Scientist: The target is a DUF1801 domain-containing protein from Verrucomicrobiota, possibly just one domain of it.

Target sequence: MKAAPDVTTPTAYLAALPPERKAALTTLHRAIRQAVPKLKPGMCHGMIGYGIGPYKTKSGCSGEWFKVGLANQKNNLALYICSVDADSRYLVEREAHRLGKVSCGKSCIRFKKLEQLDLDVALELVKEAATLPMLGV

Starting nanobody, numbered sequentially along the chain: QVQLQESGGGLVQAGGSLRLSCAASGTTVSINSMGWYRQAPGKEREFVATISDEGITAYADSVKGRFTISRDNAKNTVYLQMNSLKPEDTAVYYCAVWIMDDGLSSYWGQGTQVTVSS

Backbone model:
């Protein structure tokens, strides 16, 4: 579910969630802030973004994006890690086998309950992503 | 033309220390993410440490607390201080830079061998 029009902060976004989703995303939000305190959180594209800044694709598309993102979605929770390593491997794909009982795209980790996510591995990737350029995917 | 030159590798006994250096030309280390990777024989190249343009660092779990990445902007050089070395750290160590230009590109040095004897 996208944030309501008057939701302008991560705190307000989390407060508006149903109890189970709120508890899960609040735990993740706190863990991310502790792991990468220099990546300031904010609202971006209807979700919580960490390290929000400008991006530009090779095709010339531009706008704002984030290094790490956290979202409540209709059927799942999502953690976005928007980075590639020096071998051009998406971090999420590279470590998908270690992330738990989750569904992974290139930059997105989807899960229904926090217990399905290997949080320690996810935080390793969050810390690595904080040091890398943003992809803007 | 971006070029990275690693130095400082060698043979060291377990428990010892080495400092690797990566001198950059054709780019400025203070405005780019820089990192160290390593590759042991028969293994995939693996992440060791990275440092962002803002000084945020990240480390692989296997080296955390023992290795420190840093840079000297005046010398346009990135370092990897390796303490408490173990035989498992034996690998070729590569310096890398990520450059955002027309899209994202990464560049590698030629590597420097680190051998840790038991």

All structures and binding outcomes here are computed, not measured.

Our template, the best design so far, is the starting nanobody. Would p.Trp98Tyr with p.Ser106Pro leave its binding unaffected?

Colleague: No, predicted binding drops sharply. In the binder's CDR3 loop, Trp98 rests against target Asp85, Ala86, Leu132 and Pro133, while Ser106 hydrogen-bonds to the Ala86 backbone. The variant has no reliable placement. Proline cannot donate that bond, but either mutation could be responsible.

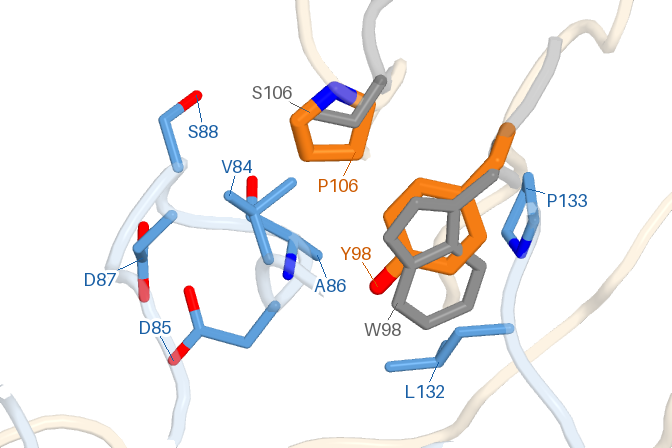
Mutations p.Trp98Tyr and p.Ser106Pro overlaid on the template's pose near target Ala86 and Pro133, with old side chains gray, new ones orange and target residues blue. Here and below, any dashes link polar atoms that lie close in one sampled model; the text follows the consensus of the predictions, so the two can differ.

Scientist: If p.Ser52Gly and p.Trp98Phe were the only differences, would binding remain the same?

Colleague: No, it is predicted to increase, so this becomes the template. In CDR2, Ser52 packs against target Thr131, which glycine only grazes. Phe98 keeps tryptophan's partners with a smaller, wholly nonpolar ring. Either change might ease crowding.

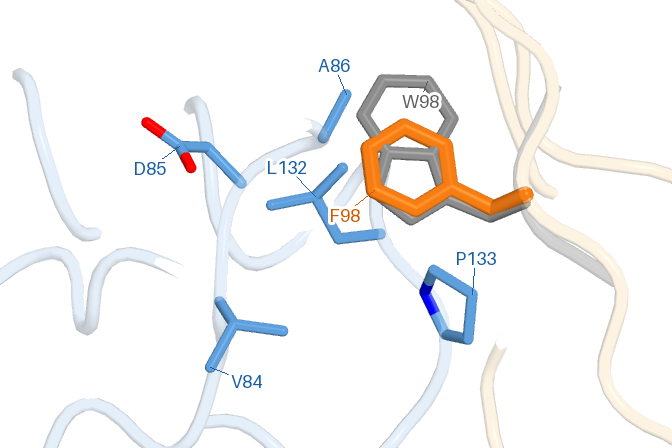
Mutation p.Trp98Phe amid target Asp85, Ala86, Leu132 and Pro133.

Scientist: Do p.Phe98Tyr and p.Leu104Met leave affinity intact?

Colleague: No, computed affinity drops, and the template stays. Tyr98 keeps the packing and adds hydrogen bonds to the backbone of target Val84, Asp85 and Ala86. In CDR3, Met104 trades leucine's contact with target Pro133 for Val84. The new bonds may not repay the cost of stripping water from a hydroxyl, or the Pro133 contact may be missed.

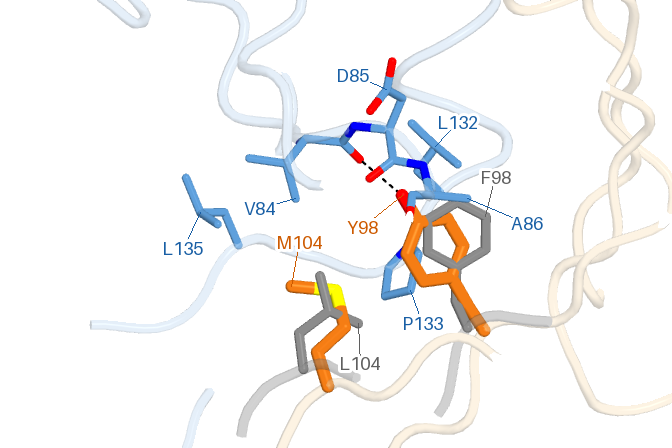
Mutations p.Phe98Tyr and p.Leu104Met near target Val84, Ala86 and Pro133.

Scientist: Is the p.Gly52Arg variant a poorer binder than the template?

Colleague: Yes, far poorer in the prediction. Gly52 sits just within reach of target Thr131, and with arginine no convincing complex forms. There is probably too little room for a long, charged side chain.

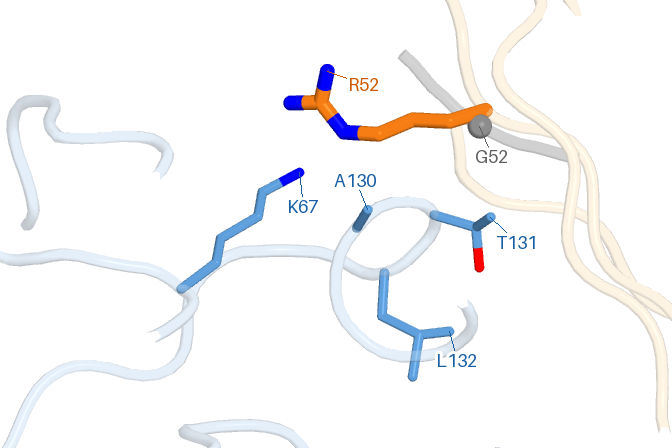
Mutation p.Gly52Arg overlaid on the template's pose near target Ala130 and Thr131.

Scientist: Is binding gained or reduced with p.Ser33Asp and p.Asp102Lys?

Colleague: Greatly reduced, by prediction. In CDR1, Ser33 hydrogen-bonds to the target's Thr131 backbone and touches Pro133, while Asp102 in CDR3 brushes target Lys58. The variant's position is uncertain. Aspartate cannot donate a bond to a backbone carbonyl, and Lys102 would face a like charge, so both are suspects.

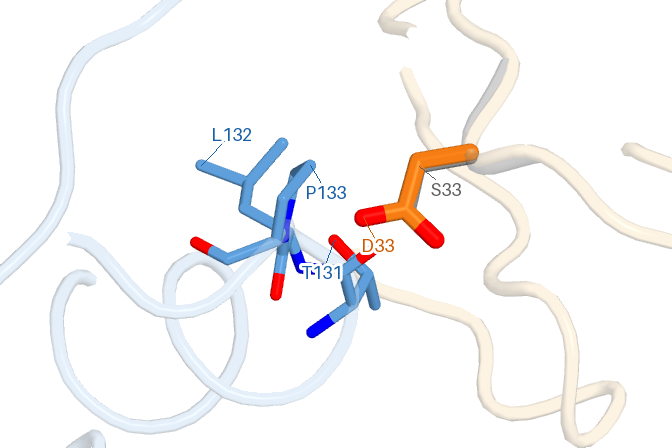
Mutation p.Ser33Asp overlaid on the template's pose beside target Thr131 and Pro133.

Scientist: Is the variant with p.Ile56Pro and p.Phe98Leu better, worse or the same?

Colleague: Much worse, as modelled. Ile56 in CDR2 lies against target Lys38 and Ala130, and Phe98 bridges the target loops holding Ala86 and Pro133. The variant finds no clear fit. Proline may distort CDR2, or leucine may fill less space than the flat ring.

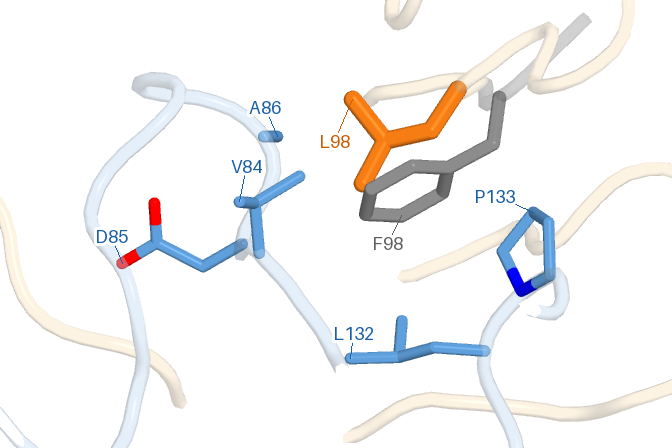
Mutation p.Phe98Leu overlaid on the template's pose near target Ala86 and Pro133.

Scientist: Is it true that p.Ser33Trp would leave binding unaffected?

Colleague: No, predicted binding falls steeply, with no dependable arrangement of the partners. Tryptophan removes the hydroxyl that bonds to the target's Thr131 backbone and probably crowds the space beside Pro133.

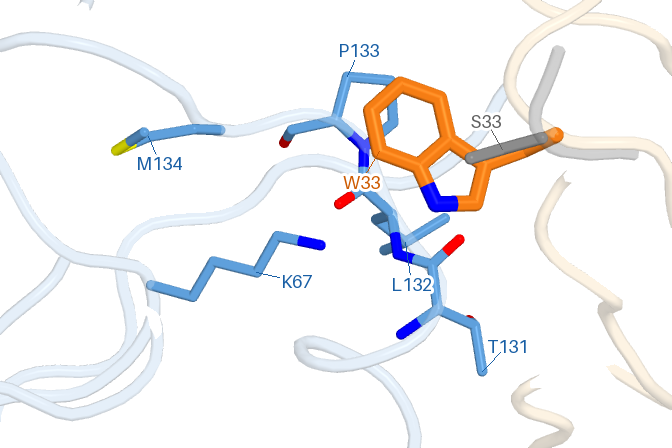
Mutation p.Ser33Trp overlaid on the template's pose near target Thr131, Leu132 and Pro133.

Scientist: With only p.Ile56Met and p.Met100Leu changed, would binding remain the same?

Colleague: No, it is expected to increase, and both mutations join the template. Met56 keeps isoleucine's contacts with target Lys38 and Ala130. In CDR3, Met100 skims target Pro133 and Met134, whereas Leu100 has no lasting partner. Flexible methionine might fit better along the lysine's hydrocarbon stem, but the contacts don't explain the gain.

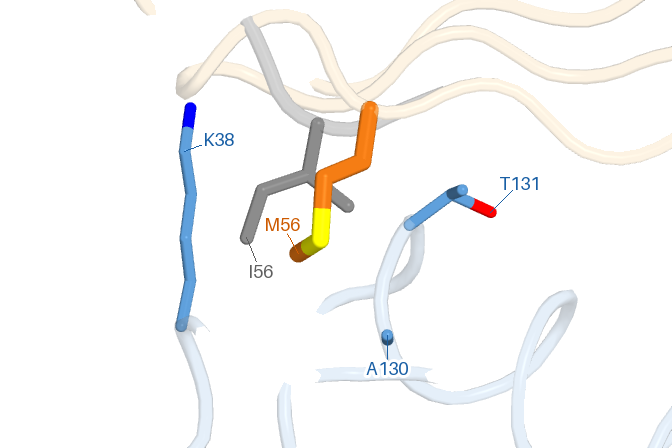
Mutation p.Ile56Met beside target Lys38, Ala130 and Thr131.

Scientist: Does affinity survive p.Glu54Ser with p.Thr57Tyr?

Colleague: No, predicted affinity plunges. In the binder's CDR2, Glu54 hydrogen-bonds through its backbone to target Lys38, and Thr57 lightly touches target Thr131. The variant cannot be placed with confidence. Serine could still make a backbone bond, so the lost negative charge near Lys38 or tyrosine's bulk may be the trouble.

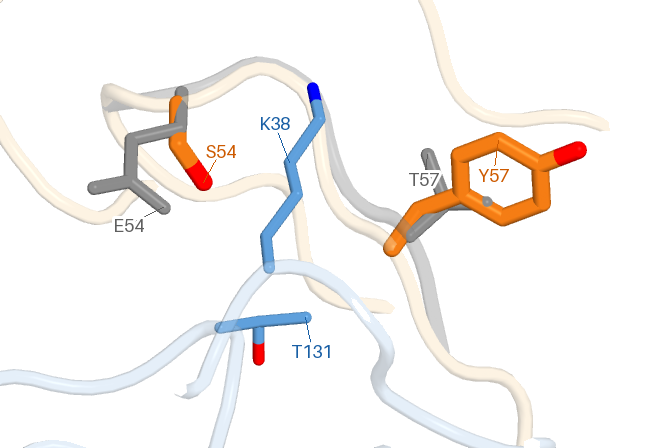
Mutations p.Glu54Ser and p.Thr57Tyr overlaid on the template's pose near target Lys38 and Thr131.

Scientist: Do p.Glu54Gln and p.Phe98His make a poorer binder?

Colleague: Yes, a much poorer one computationally, with no trustworthy binding geometry. Glutamine removes the charge near target Lys38, and histidine puts a smaller, polar ring where phenylalanine meets target Ala86, Leu132 and Pro133. Their effects cannot be separated.

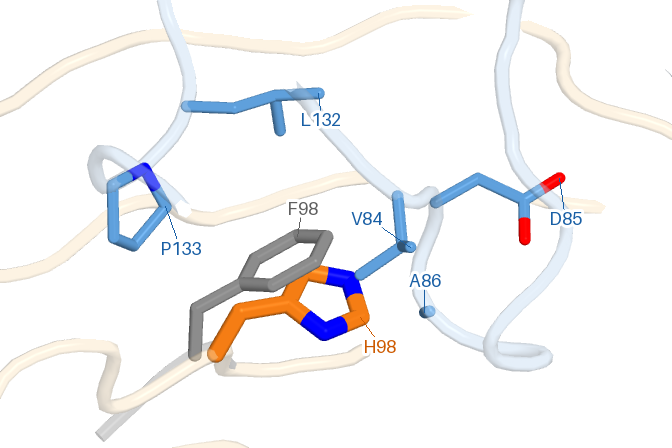
Mutation p.Phe98His overlaid on the template's pose near target Ala86, Leu132 and Pro133.

Scientist: Is binding gained or reduced with p.Gly52Thr?

Colleague: Predicted binding is heavily reduced. Glycine's light contact with target Thr131 gives way to an unresolved complex. Serine is accommodated in the starting design, but branched threonine and long arginine both fare badly, suggesting a tight size limit.

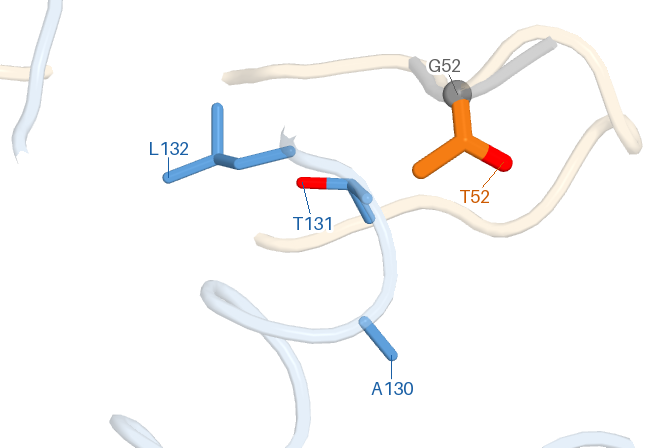
Mutation p.Gly52Thr overlaid on the template's pose near target Ala130, Thr131 and Leu132.

Scientist: How does p.Ala58Asn with p.Ser106Pro compare: better, worse or the same?

Colleague: Far worse, the prediction says. In the template, CDR2's Ala58 sits against target Glu128 and Ser106 against target Ala86. The variant docks differently, with Asn58 bonding to the target's Val7 backbone and Pro106 meeting target His45, Tyr55 and Trp65. Those contacts probably reflect loss of the original fit more than a useful new site.

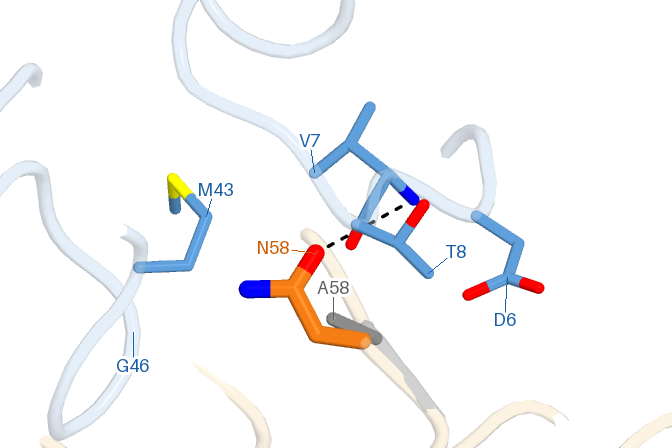
Mutation p.Ala58Asn near target Val7 and Thr8, with the old binder laid onto the new pose.

Scientist: Would p.Met56Val leave binding unaffected?

Colleague: No, computed binding drops. Methionine packs against target Lys38 and Ala130, while valine only skims them and Thr131. Binder Ser106 regains its hydrogen bond to the target's Ala86 backbone, yet that doesn't compensate. Valine seems too short, so Met56 stays.

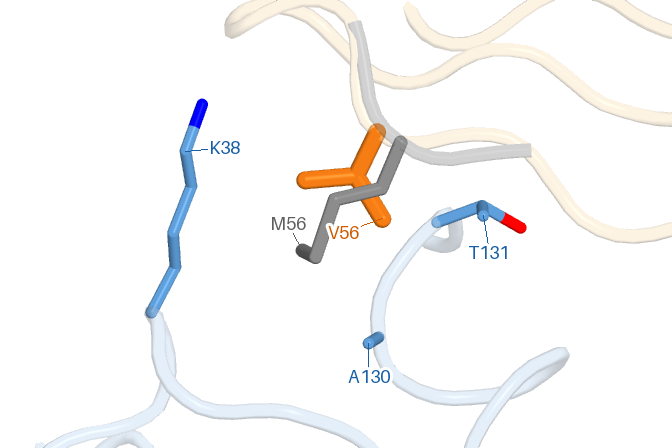
Mutation p.Met56Val beside target Lys38, Ala130 and Thr131.

Scientist: If p.Asp102Asn were the only difference, would binding remain the same?

Colleague: No, predicted binding increases, making this the template. Asp102 just brushes target Thr57 and Lys58, whereas Asn102 settles against Lys58. Charge attraction would favor aspartate, but it forms no salt bridge here. A neutral amide may be easier to shield from water as it packs.

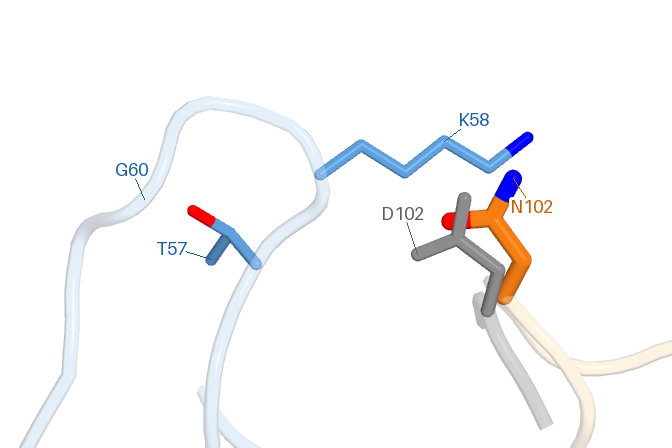
Mutation p.Asp102Asn near target Thr57, Lys58 and Gly60.

Scientist: Do p.Ser33Lys and p.Asn102Ala leave affinity intact?

Colleague: No, expected affinity collapses, and the binder has no well-defined position. Lysine replaces the small hydroxyl bonded to the target's Thr131 backbone with a long, charged chain, while alanine may fall short of target Lys58. Either could contribute.

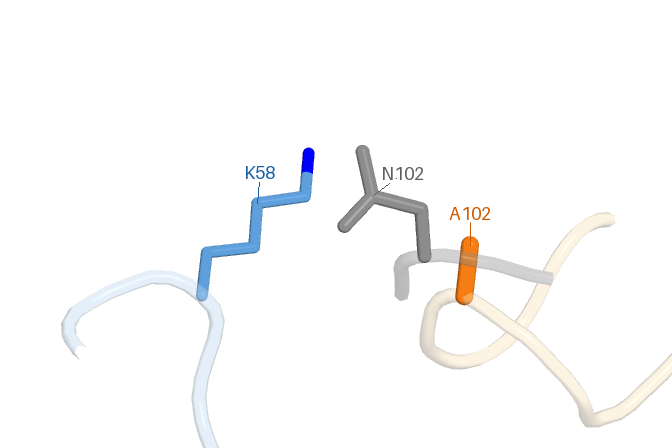
Mutation p.Asn102Ala overlaid on the template's pose beside target Lys58.

Scientist: Is the variant with p.Thr50Glu and p.Ala58Glu a poorer binder?

Colleague: Yes, it is predicted to be far poorer. In CDR2, Thr50 hydrogen-bonds to target Thr131, and Ala58 nestles against Lys127 and Glu128 on the same target helix. No credible docking emerges for the variant. The glutamates probably crowd that helix and repel Glu128.

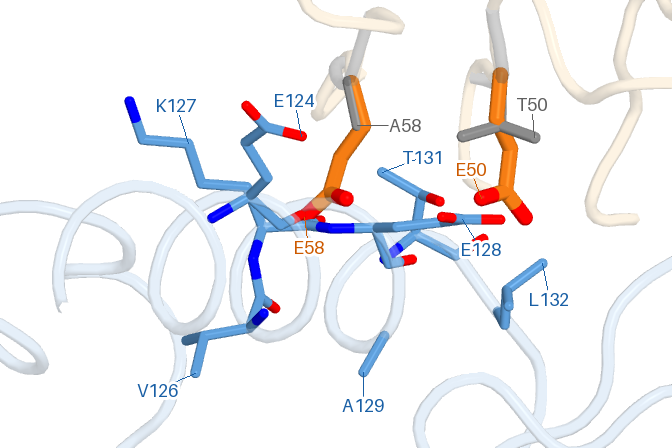
Mutations p.Thr50Glu and p.Ala58Glu overlaid on the template's pose near target Lys127, Glu128 and Thr131.

Scientist: Is binding gained or reduced with p.Ser33Ala and p.Gly103Arg?

Colleague: Sharply reduced, as computed. Ala33 touches target Leu132 but loses serine's bond to the Thr131 backbone. In CDR3, Arg103 presses against target Lys58, which glycine only grazes, bringing positive charges together. Binder Glu44 also loses its salt bridge to target Arg89, although Ser106 bonds to the Ala86 backbone again. Alanine is unlikely to crowd anything, which hints that the hydroxyl matters, but arginine could also explain the drop.

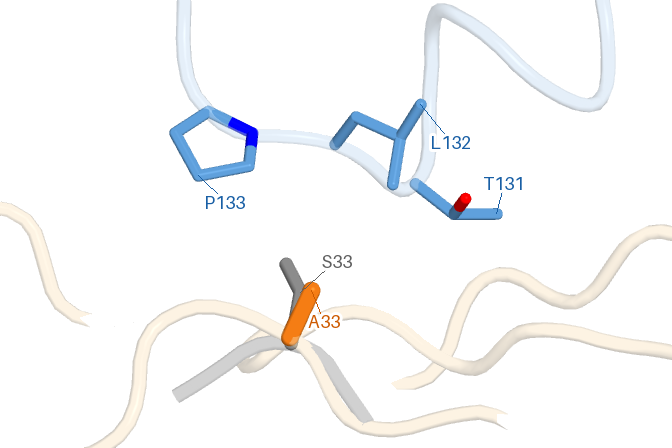
Mutation p.Ser33Ala beside target Thr131, Leu132 and Pro133.

Scientist: Is p.Ala58Glu with p.Ser106Asp better, worse or the same?

Colleague: Much worse in the prediction, and the binder sits differently. Residue 58 leaves target Lys127 and Glu128 and barely reaches Met43. Residue 106 leaves target Ala86 to pack and hydrogen-bond with Tyr55. Repulsion from target Glu128, Asp85 and Asp87 may disfavor the original site.

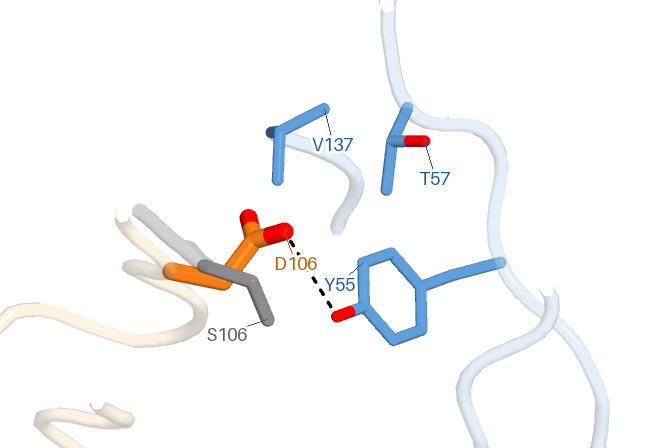
Mutation p.Ser106Asp near target Tyr55 and Thr57, with the old binder laid onto the new pose.

Scientist: Which design is best overall?

Colleague: The one carrying p.Ser52Gly, p.Ile56Met, p.Trp98Phe, p.Met100Leu and p.Asp102Asn. It is predicted to bind far better than the start, with a confidently modelled interface.

Its sequence is: QVQLQESGGGLVQAGGSLRLSCAASGTTVSINSMGWYRQAPGKEREFVATIGDEGMTAYADSVKGRFTISRDNAKNTVYLQMNSLKPEDTAVYYCAVFILDNGLSSYWGQGTQVTVSS

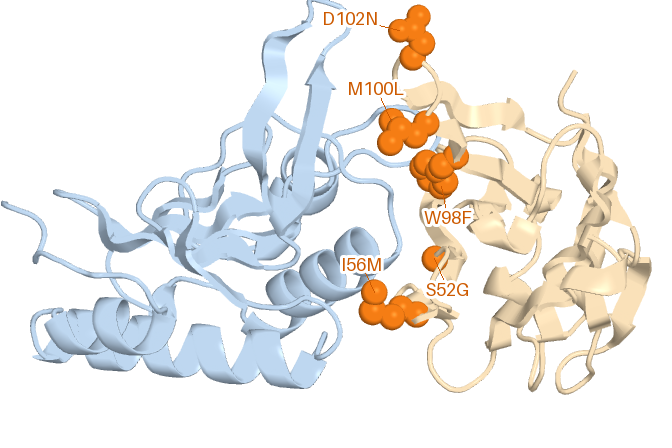
The final complex, with the target pale blue, the binder pale orange and side chains that differ from the start as orange spheres.

Scientist: What does this target want from a binder?

Colleague: The predictions favor a nonpolar aromatic ring, Phe98, between the target loops bearing Ala86 and Pro133, with Leu104 and Ser106 alongside. Around target Thr131 they favor small residues: Ser33 and Thr50 for hydrogen bonds, and Gly52 for room. Compact Ala58 suits the target helix at Lys127 and Glu128. Target Lys38 is met by the long side chain of Met56 and the backbone of Glu54, and target Lys58 by neutral Asn102.

The binder's framework, never varied, also carries the interface. Tyr37 and Trp108 pack around target Ala86, and Phe47 against Glu128. Binder Glu44 and Arg45 form salt bridges with target Arg89 and Asp87, respectively.

The clearest things to avoid, from single mutations, are bulk at binder position 33, long or branched side chains at 52, and shortening 56 to valine. Less certainly, since these come from pairs, the predictions disfavor polar rings or leucine at 98, proline at 56 or 106, and added negative charge at 33, 50, 58 or 106.